The site on ThiS, a thiamine biosynthesis protein from Alicyclobacillus, poses a mixed chemical problem. An exposed strand offers backbone hydrogen bonds and hydrophobic side chains, but charges of both signs surround it, and it ends in a glycine tail with no side chains to grip.

Target sequence: MRIRLNGKDVSLPDGMTLRDLVRQYELDGEPVAIERNGQIVDRQAFEAEVIQDGDVIEMVRFVGGG

Starting antibody Fv: VH: QVQLQESGPGLVKPSETLSLTCTVSGGSVSSGKSYDGWIRQPPGKGLEWIGSIDSSGSTDYNPSLKSRVTISVDTSKNQFSLKMNSMTAADTAVYYCARAGGDDDGNPVIREIYTMAYWGQGTLVTVSS VL: QSALTQPPSVSGAPGQRVAISCTGSSAGSGGSSFEHWYQQLPRTAPKLLIYGNIFRASGVPDRFSGSQSGTSASLVITGLQPEDEADYFCQSTDFRSPYDVFGTGTKVTVL

A model of the two together, with the target as the first chain:
């Protein structure tokens, strides 16, 4: 499937969750936030949120929080 | 542990240039991923971000101050500095240096949002004749 | 000139809950933004409490929490203690711009 991640086109395997995306970028356990299609997704929902073709995702890591 | 310390004059005459330096210990201004900045607070008032500099030397400035502010790094002394031209009484404030550091993950797709976790003690700068 | 508005003051008795709102043009634009919160004890430097709306900085007690609803963000202090008497500042950032301005500040008074 194809998504737009942080303003760039990215191809991903079908069936990936938002948690799988975080792990692919080696950010598991890091203070990250995800906006999916204009809505911020609760961290607790990352494992249940399956990424869909054409999703627009913004993913950030917060730095300096300890 | 990262520690920051401001130094510079506590008194500046109107129209003169303020020059402040922040000395960093327990971290580097030039290696790794860092974002170092200056924030000021007029007595009894709120915080105002002045500007920041990253480890590559790229700067961001508050648009309202940009015309008179320069932030720079001295890697040999592990310091970053603030120069602010044309000081007036309205610029009297406590000036803080602050750092938002983090690890470089090497991923150009990931955006980072910097938060200031490390602050100096602050230094009062008075603008008076 | 501040783009972020906070109530000038809030108060509560020890053990009570207080909440501080932060509203601004970036949060009100319908775009995504993240709020950070700082505590400033009298005559000290600000200390980061909450970042990215909900993450506690190292060493910050669980009685401090952050939330976002619609166009505003909130810092909540439960189990209010005398040492929480301080000024609190929000700072907003969005996904598309590295920095926003600080909020106007809120004095928390413990009765």

Numbering is sequential along each chain and follows no antibody scheme. All structures and outcomes here come from computation, with nothing measured at the bench.

At the start, heavy-chain CDR-H3 pairs with the target backbone at R61 and V63. Light-chain aromatics surround target F62, and salt bridges reach target E35, E58 and R61.

Round 1 makes the replacements heavy-chain D103S and light-chain F95L, and the predicted effect is positive. The CDR-H3 aspartate has no stable contact, while the serine grazes target R61. In CDR-L3, leucine stays against target E35 and E58 but gives up the phenylalanine's contact with V60. These small shifts do not explain the gain or show which replacement supplies it. Both carry forward into the incumbent, the best design so far.

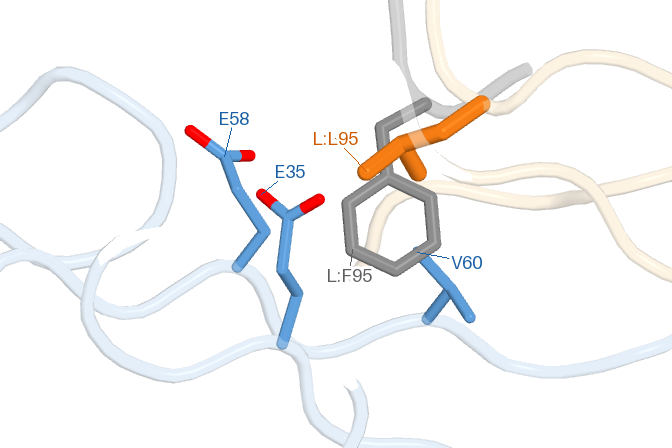
Light-chain F95L beside target E35, E58 and V60, with the old side chain gray, the new one orange and the target blue. These views use one predicted model apiece and draw its polar contacts as dashes; the text counts only contacts that most of the models share.

Round 2 tries heavy-chain V109L, E112K, Y114L and T115V, with a neutral predicted effect. Heavy-chain L109 trades target L5 for K8, and the new lysine loses the glutamate's salt bridge to target R61. Heavy-chain L114 still meets target V63, while the new valine exchanges a hydrogen bond for contact with target F62. Gains and losses along CDR-H3 may cancel. The incumbent stays.

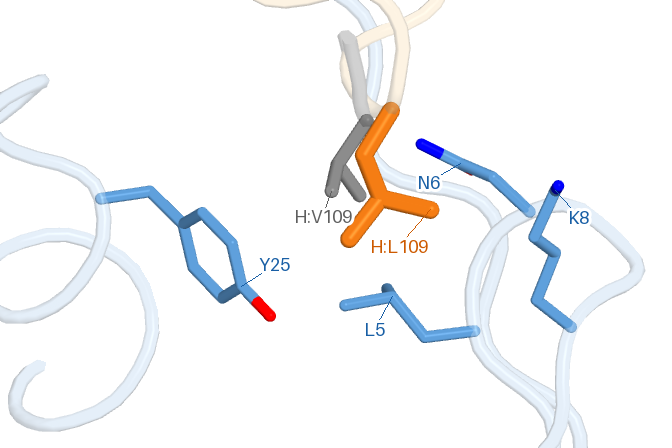
Heavy-chain V109L with target L5, N6, K8 and Y25.

Round 3 pairs heavy-chain G101V with A117S. The predicted effect is positive. Where the CDR-H3 glycine only brushes the target, valine makes a backbone hydrogen bond with target G64. Serine turns the alanine's simple contact with that same residue into another hydrogen bond. A glycine tail offers mainly backbone groups, so these bonds plausibly suit it. Both replacements are kept.

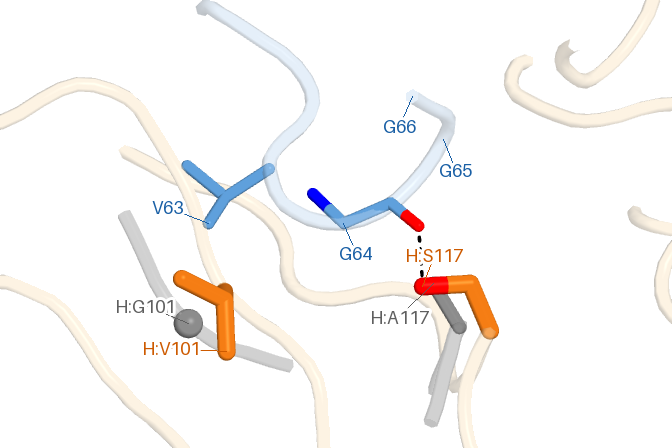
Heavy-chain A117S and G101V near target V63, G64, G65 and G66.

For round 4, heavy-chain R111H and light-chain F55D, the predicted effect is negative. Histidine preserves the CDR-H3 backbone pairing with target R61 but loses the salt bridge to E58. In CDR-L2, aspartate gains a salt bridge to target R43 while abandoning the ring's contacts with P31 and F62. The new charge pair apparently cannot cover the combined losses, and neither replacement is kept.

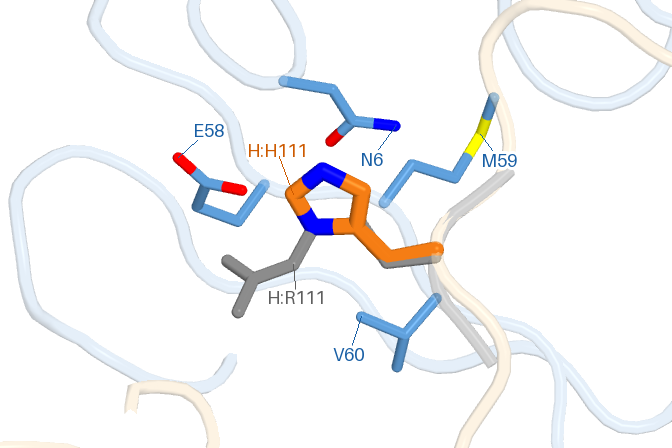
Heavy-chain R111H with target N6, E58, M59 and V60.

Round 5 introduces heavy-chain Y114F and light-chain Y51E, for a negative predicted effect. The phenylalanine rests against target V63 just as tyrosine does. At the light-chain framework position, glutamate keeps contact with target F62 and hydrogen bonds to the G65 backbone, but loses P31. Putting a charge in place of a ring on this nonpolar patch is the likelier cost. The incumbent stands.

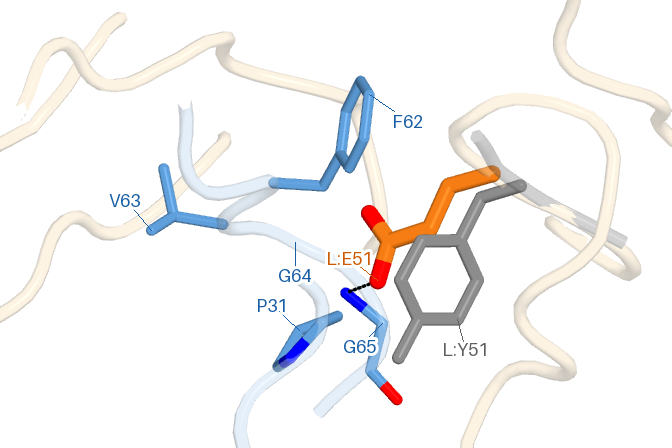
Light-chain Y51E among target P31, F62, V63, G64 and G65.

Round 6 brings light-chain F55Y and Y99N, and the predicted effect is positive. The CDR-L2 tyrosine retains the ring contacts with target P31, R43 and F62, adds V32, and hydrogen bonds to R43 and the V32 backbone. The CDR-L3 position has no persistent contact before or after. The tyrosine offers the visible explanation, but this round cannot separate the two. Both join the incumbent.

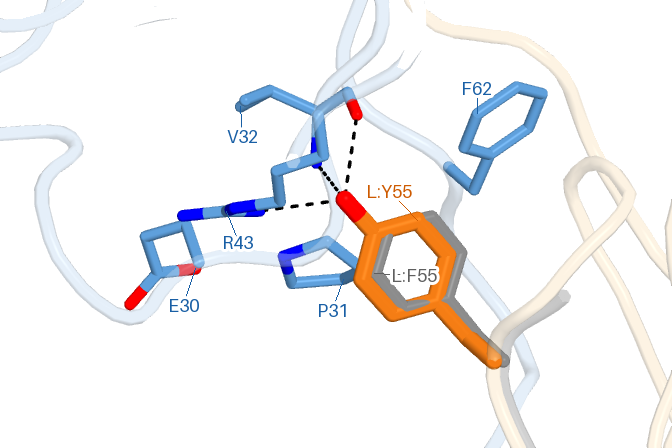
Light-chain F55Y with target E30, P31, V32, R43 and F62.

Round 7 combines heavy-chain V109T with light-chain S32T, Y55R and R96Y. The predicted effect is strongly negative. Heavy-chain T109 loses the valine's contacts with target L5 and Y25, and light-chain T32, in CDR-L1, loses target I40. Light-chain R55 places a positive charge beside target R43, while light-chain Y96 gives up the salt bridge to target E35 for a hydrogen bond to E58. Repulsion and a lost charge pair are plausible causes, though neither is isolated. All are discarded.

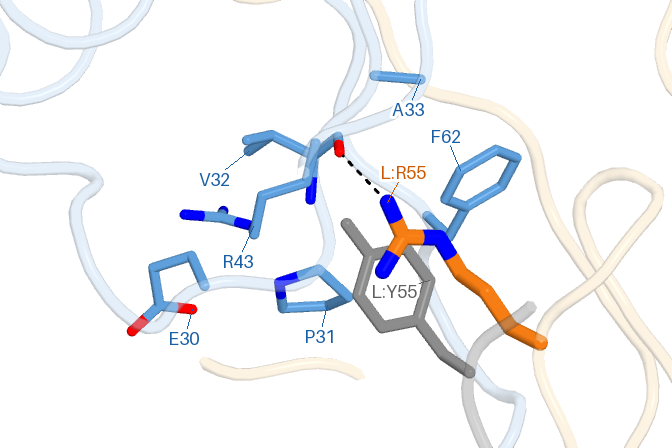
Light-chain Y55R with target P31, V32, A33, R43 and F62.

In round 8, heavy-chain Y114F and light-chain Y55F give a neutral predicted effect. The heavy-chain ring keeps target V63. The light-chain ring keeps target P31, R43 and F62 but loses its hydrogen bonds. That loss appears cheap, which weakens the case for crediting the hydroxyl in round 6. The incumbent retains both tyrosines.

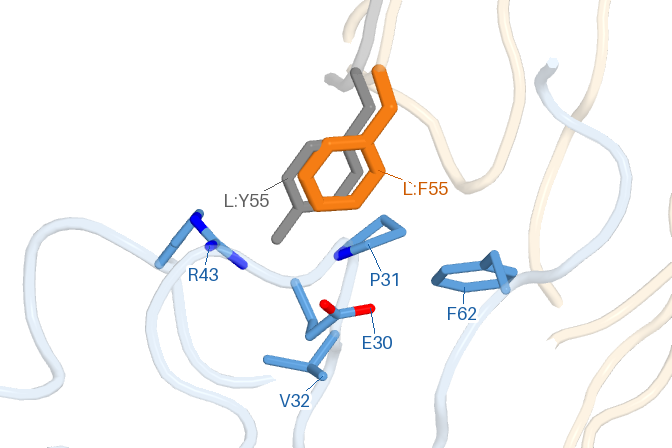
Light-chain Y55F beside target E30, P31, V32, R43 and F62.

Round 9 tests heavy-chain N107V, V109I and R111I with light-chain R96K, and the predicted effect is negative. The new valine lacks the asparagine's hydrogen bond to the target Y25 backbone, and heavy-chain I109 loses lasting contact altogether. Heavy-chain I111 keeps its backbone pairing but cannot bridge to target E58. Light-chain K96, though still positive, no longer holds target E35, perhaps because lysine lacks arginine's reach and forked head. The incumbent is unchanged.

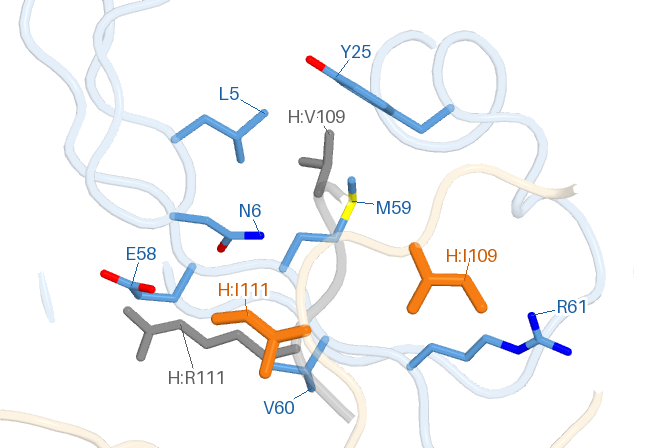
Heavy-chain R111I and V109I with target N6, Y25, E58, V60 and R61.

Round 10 makes heavy-chain D105P, V109G, Y114F and T115V, with a positive predicted effect. Proline lies against target R61 in place of a salt bridge. Glycine sheds the contacts with target L5 and Y25 but keeps the backbone hydrogen bond to N6. Phenylalanine stays on target V63, and valine trades a hydrogen bond for contact with F62 while preserving the strand pairing.

Nearby, heavy-chain R111 gains a backbone hydrogen bond with target M59, and heavy-chain S103 gains one to target R61. Proline's rigidity and glycine's freedom may let CDR-H3 settle more closely along the strand. The other two replacements have appeared before without a gain, although in different company. All four are adopted.

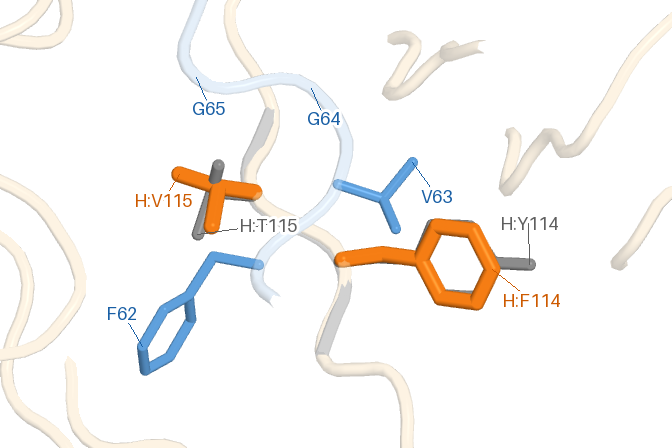
Heavy-chain T115V and Y114F along target F62, V63, G64 and G65.

Round 11 couples heavy-chain N107V to light-chain Y55F, and the predicted effect is neutral. Valine exchanges the hydrogen bond to target Y25 for nonpolar contact with Y25 and L27. Phenylalanine keeps the ring contacts without the hydrogen bonds. Target R61 loses several CDR-H3 contacts but gains a salt bridge from heavy-chain D104, so the trades may balance. Nothing carries forward.

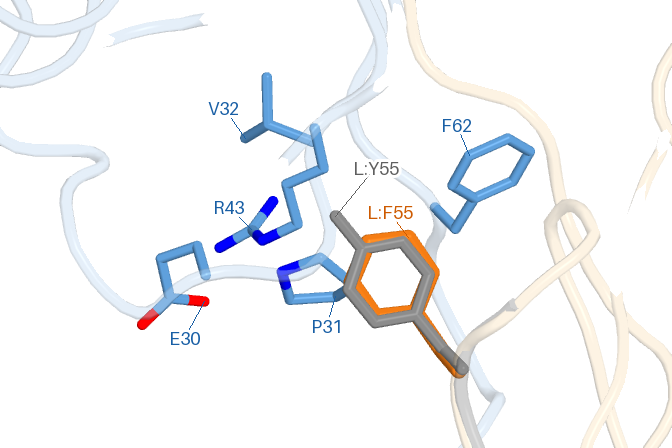
Light-chain Y55F and target E30, P31, V32, R43 and F62.

With light-chain Y55F and S97G in round 12, the predicted effect is negligible. The ring loses target V32 and its hydrogen bonds but still covers P31, R43 and F62. Neither serine nor glycine engages the target consistently from this CDR-L3 position, which fits the lack of change. The incumbent holds.

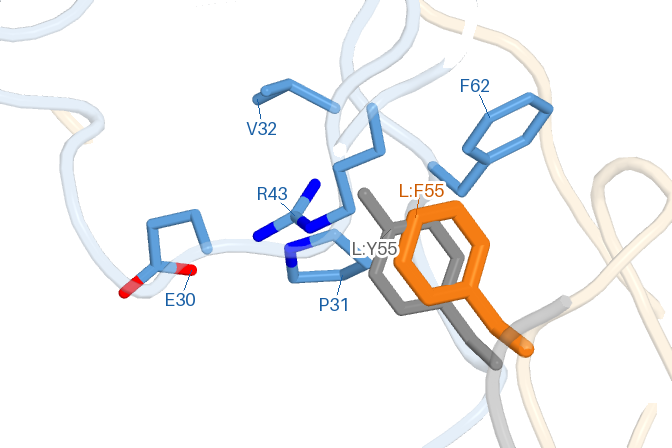
Target E30, P31, V32, R43 and F62 around light-chain Y55F.

Round 13 tries heavy-chain N107V with light-chain S32T, for a neutral predicted effect. Valine again swaps a hydrogen bond for contact with target Y25 and L27. Threonine, like serine, hydrogen bonds to target E35 and touches I40. Either small hydroxyl residue seems acceptable, suggesting that this replacement is not the main cost in round 7. Neither change is retained.

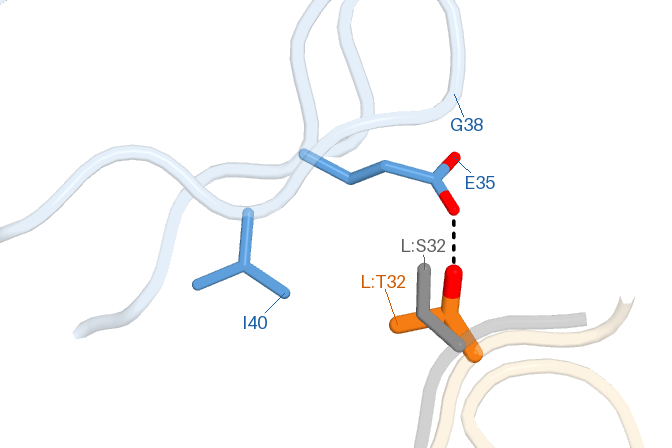
Light-chain S32T with target E35, G38 and I40.

Round 14 introduces heavy-chain K33N and light-chain Y55F. The predicted effect is neutral. In CDR-H1, lysine and asparagine both merely skim target V63, so there is probably little to lose. The light-chain ring keeps its neighbors, target P31, V32, R43 and F62, and forfeits its hydrogen bonds. The incumbent remains.

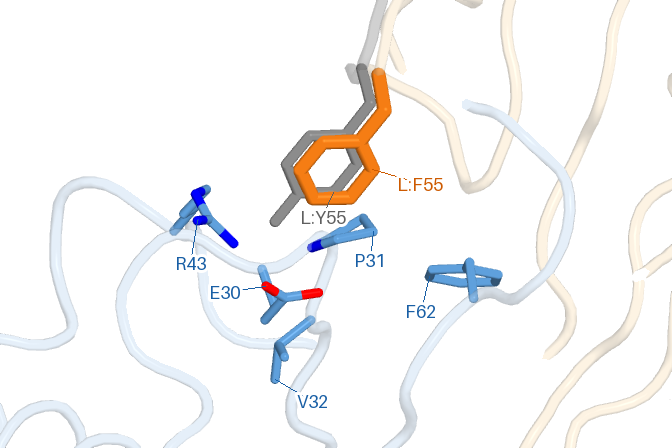
Light-chain Y55F near target E30, P31, V32, R43 and F62.

Round 15 joins heavy-chain P105E and G106P to light-chain S32T and Y55F, and the predicted effect is neutral. Glutamate only grazes target R61, giving up the proline's contact without forming a salt bridge, and the new proline makes no lasting contact. Threonine preserves the interactions with target E35 and I40, while phenylalanine keeps most ring contacts but no hydrogen bonds. A regained backbone bond between heavy-chain V101 and target G64 may offset the losses. The incumbent stays.

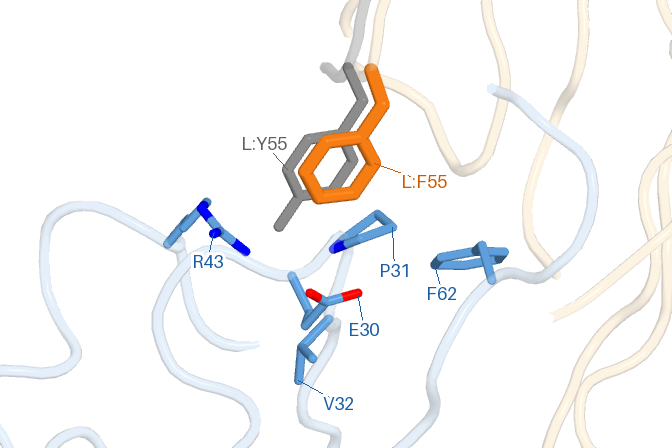
Light-chain Y55F shown with target E30, P31, V32, R43 and F62.

The best design overall comes from round 10. It carries heavy-chain G101V, D103S, D105P, V109G, Y114F, T115V and A117S, with light-chain F55Y, F95L and Y99N. Relative to the start, the predicted effect is strongly positive, and the interface is modelled with confidence.

Final Fv: VH: QVQLQESGPGLVKPSETLSLTCTVSGGSVSSGKSYDGWIRQPPGKGLEWIGSIDSSGSTDYNPSLKSRVTISVDTSKNQFSLKMNSMTAADTAVYYCARAVGSDPGNPGIREIFVMSYWGQGTLVTVSS VL: QSALTQPPSVSGAPGQRVAISCTGSSAGSGGSSFEHWYQQLPRTAPKLLIYGNIYRASGVPDRFSGSQSGTSASLVITGLQPEDEADYFCQSTDLRSPNDVFGTGTKVTVL

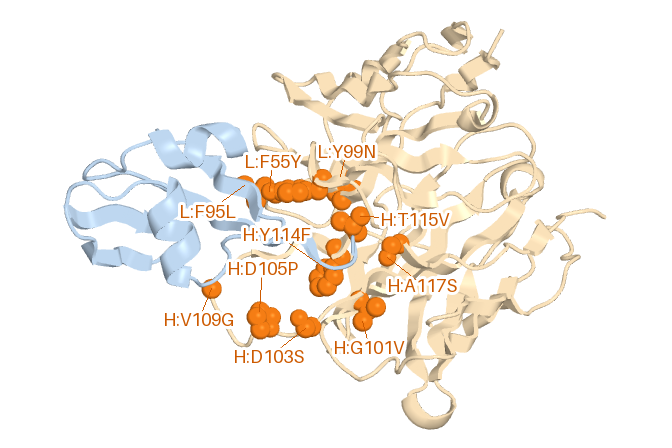
The whole final complex, with the target pale blue, the binder pale orange and side chains that differ from the start as orange spheres.

The predictions favor a CDR-H3 that pairs with the target strand from M59 to V63 through the backbones of heavy-chain R111, I113 and V115. Hydrophobic side chains at heavy-chain 110, 113, 114 and 115 cover that strand, heavy-chain E112 pairs with target R61, and the small, polar heavy-chain S117 hydrogen bonds to the glycine tail. Heavy-chain P105 and G109 may help shape the loop, though they are supported only as part of a group.

Around target P31 and F62, the models favor rings: light-chain F34 and H36, which are never varied, light-chain Y51, and either tyrosine or phenylalanine at light-chain 55. Arginines at heavy-chain 111 and light-chain 96 suit target E58 and E35 respectively, with serine or threonine at light-chain 32 also serving target E35.

The changes to avoid, each inferred from combined replacements, are removing either arginine and putting a charged residue in place of the ring at light-chain 51 or 55, especially a positive one beside target R43.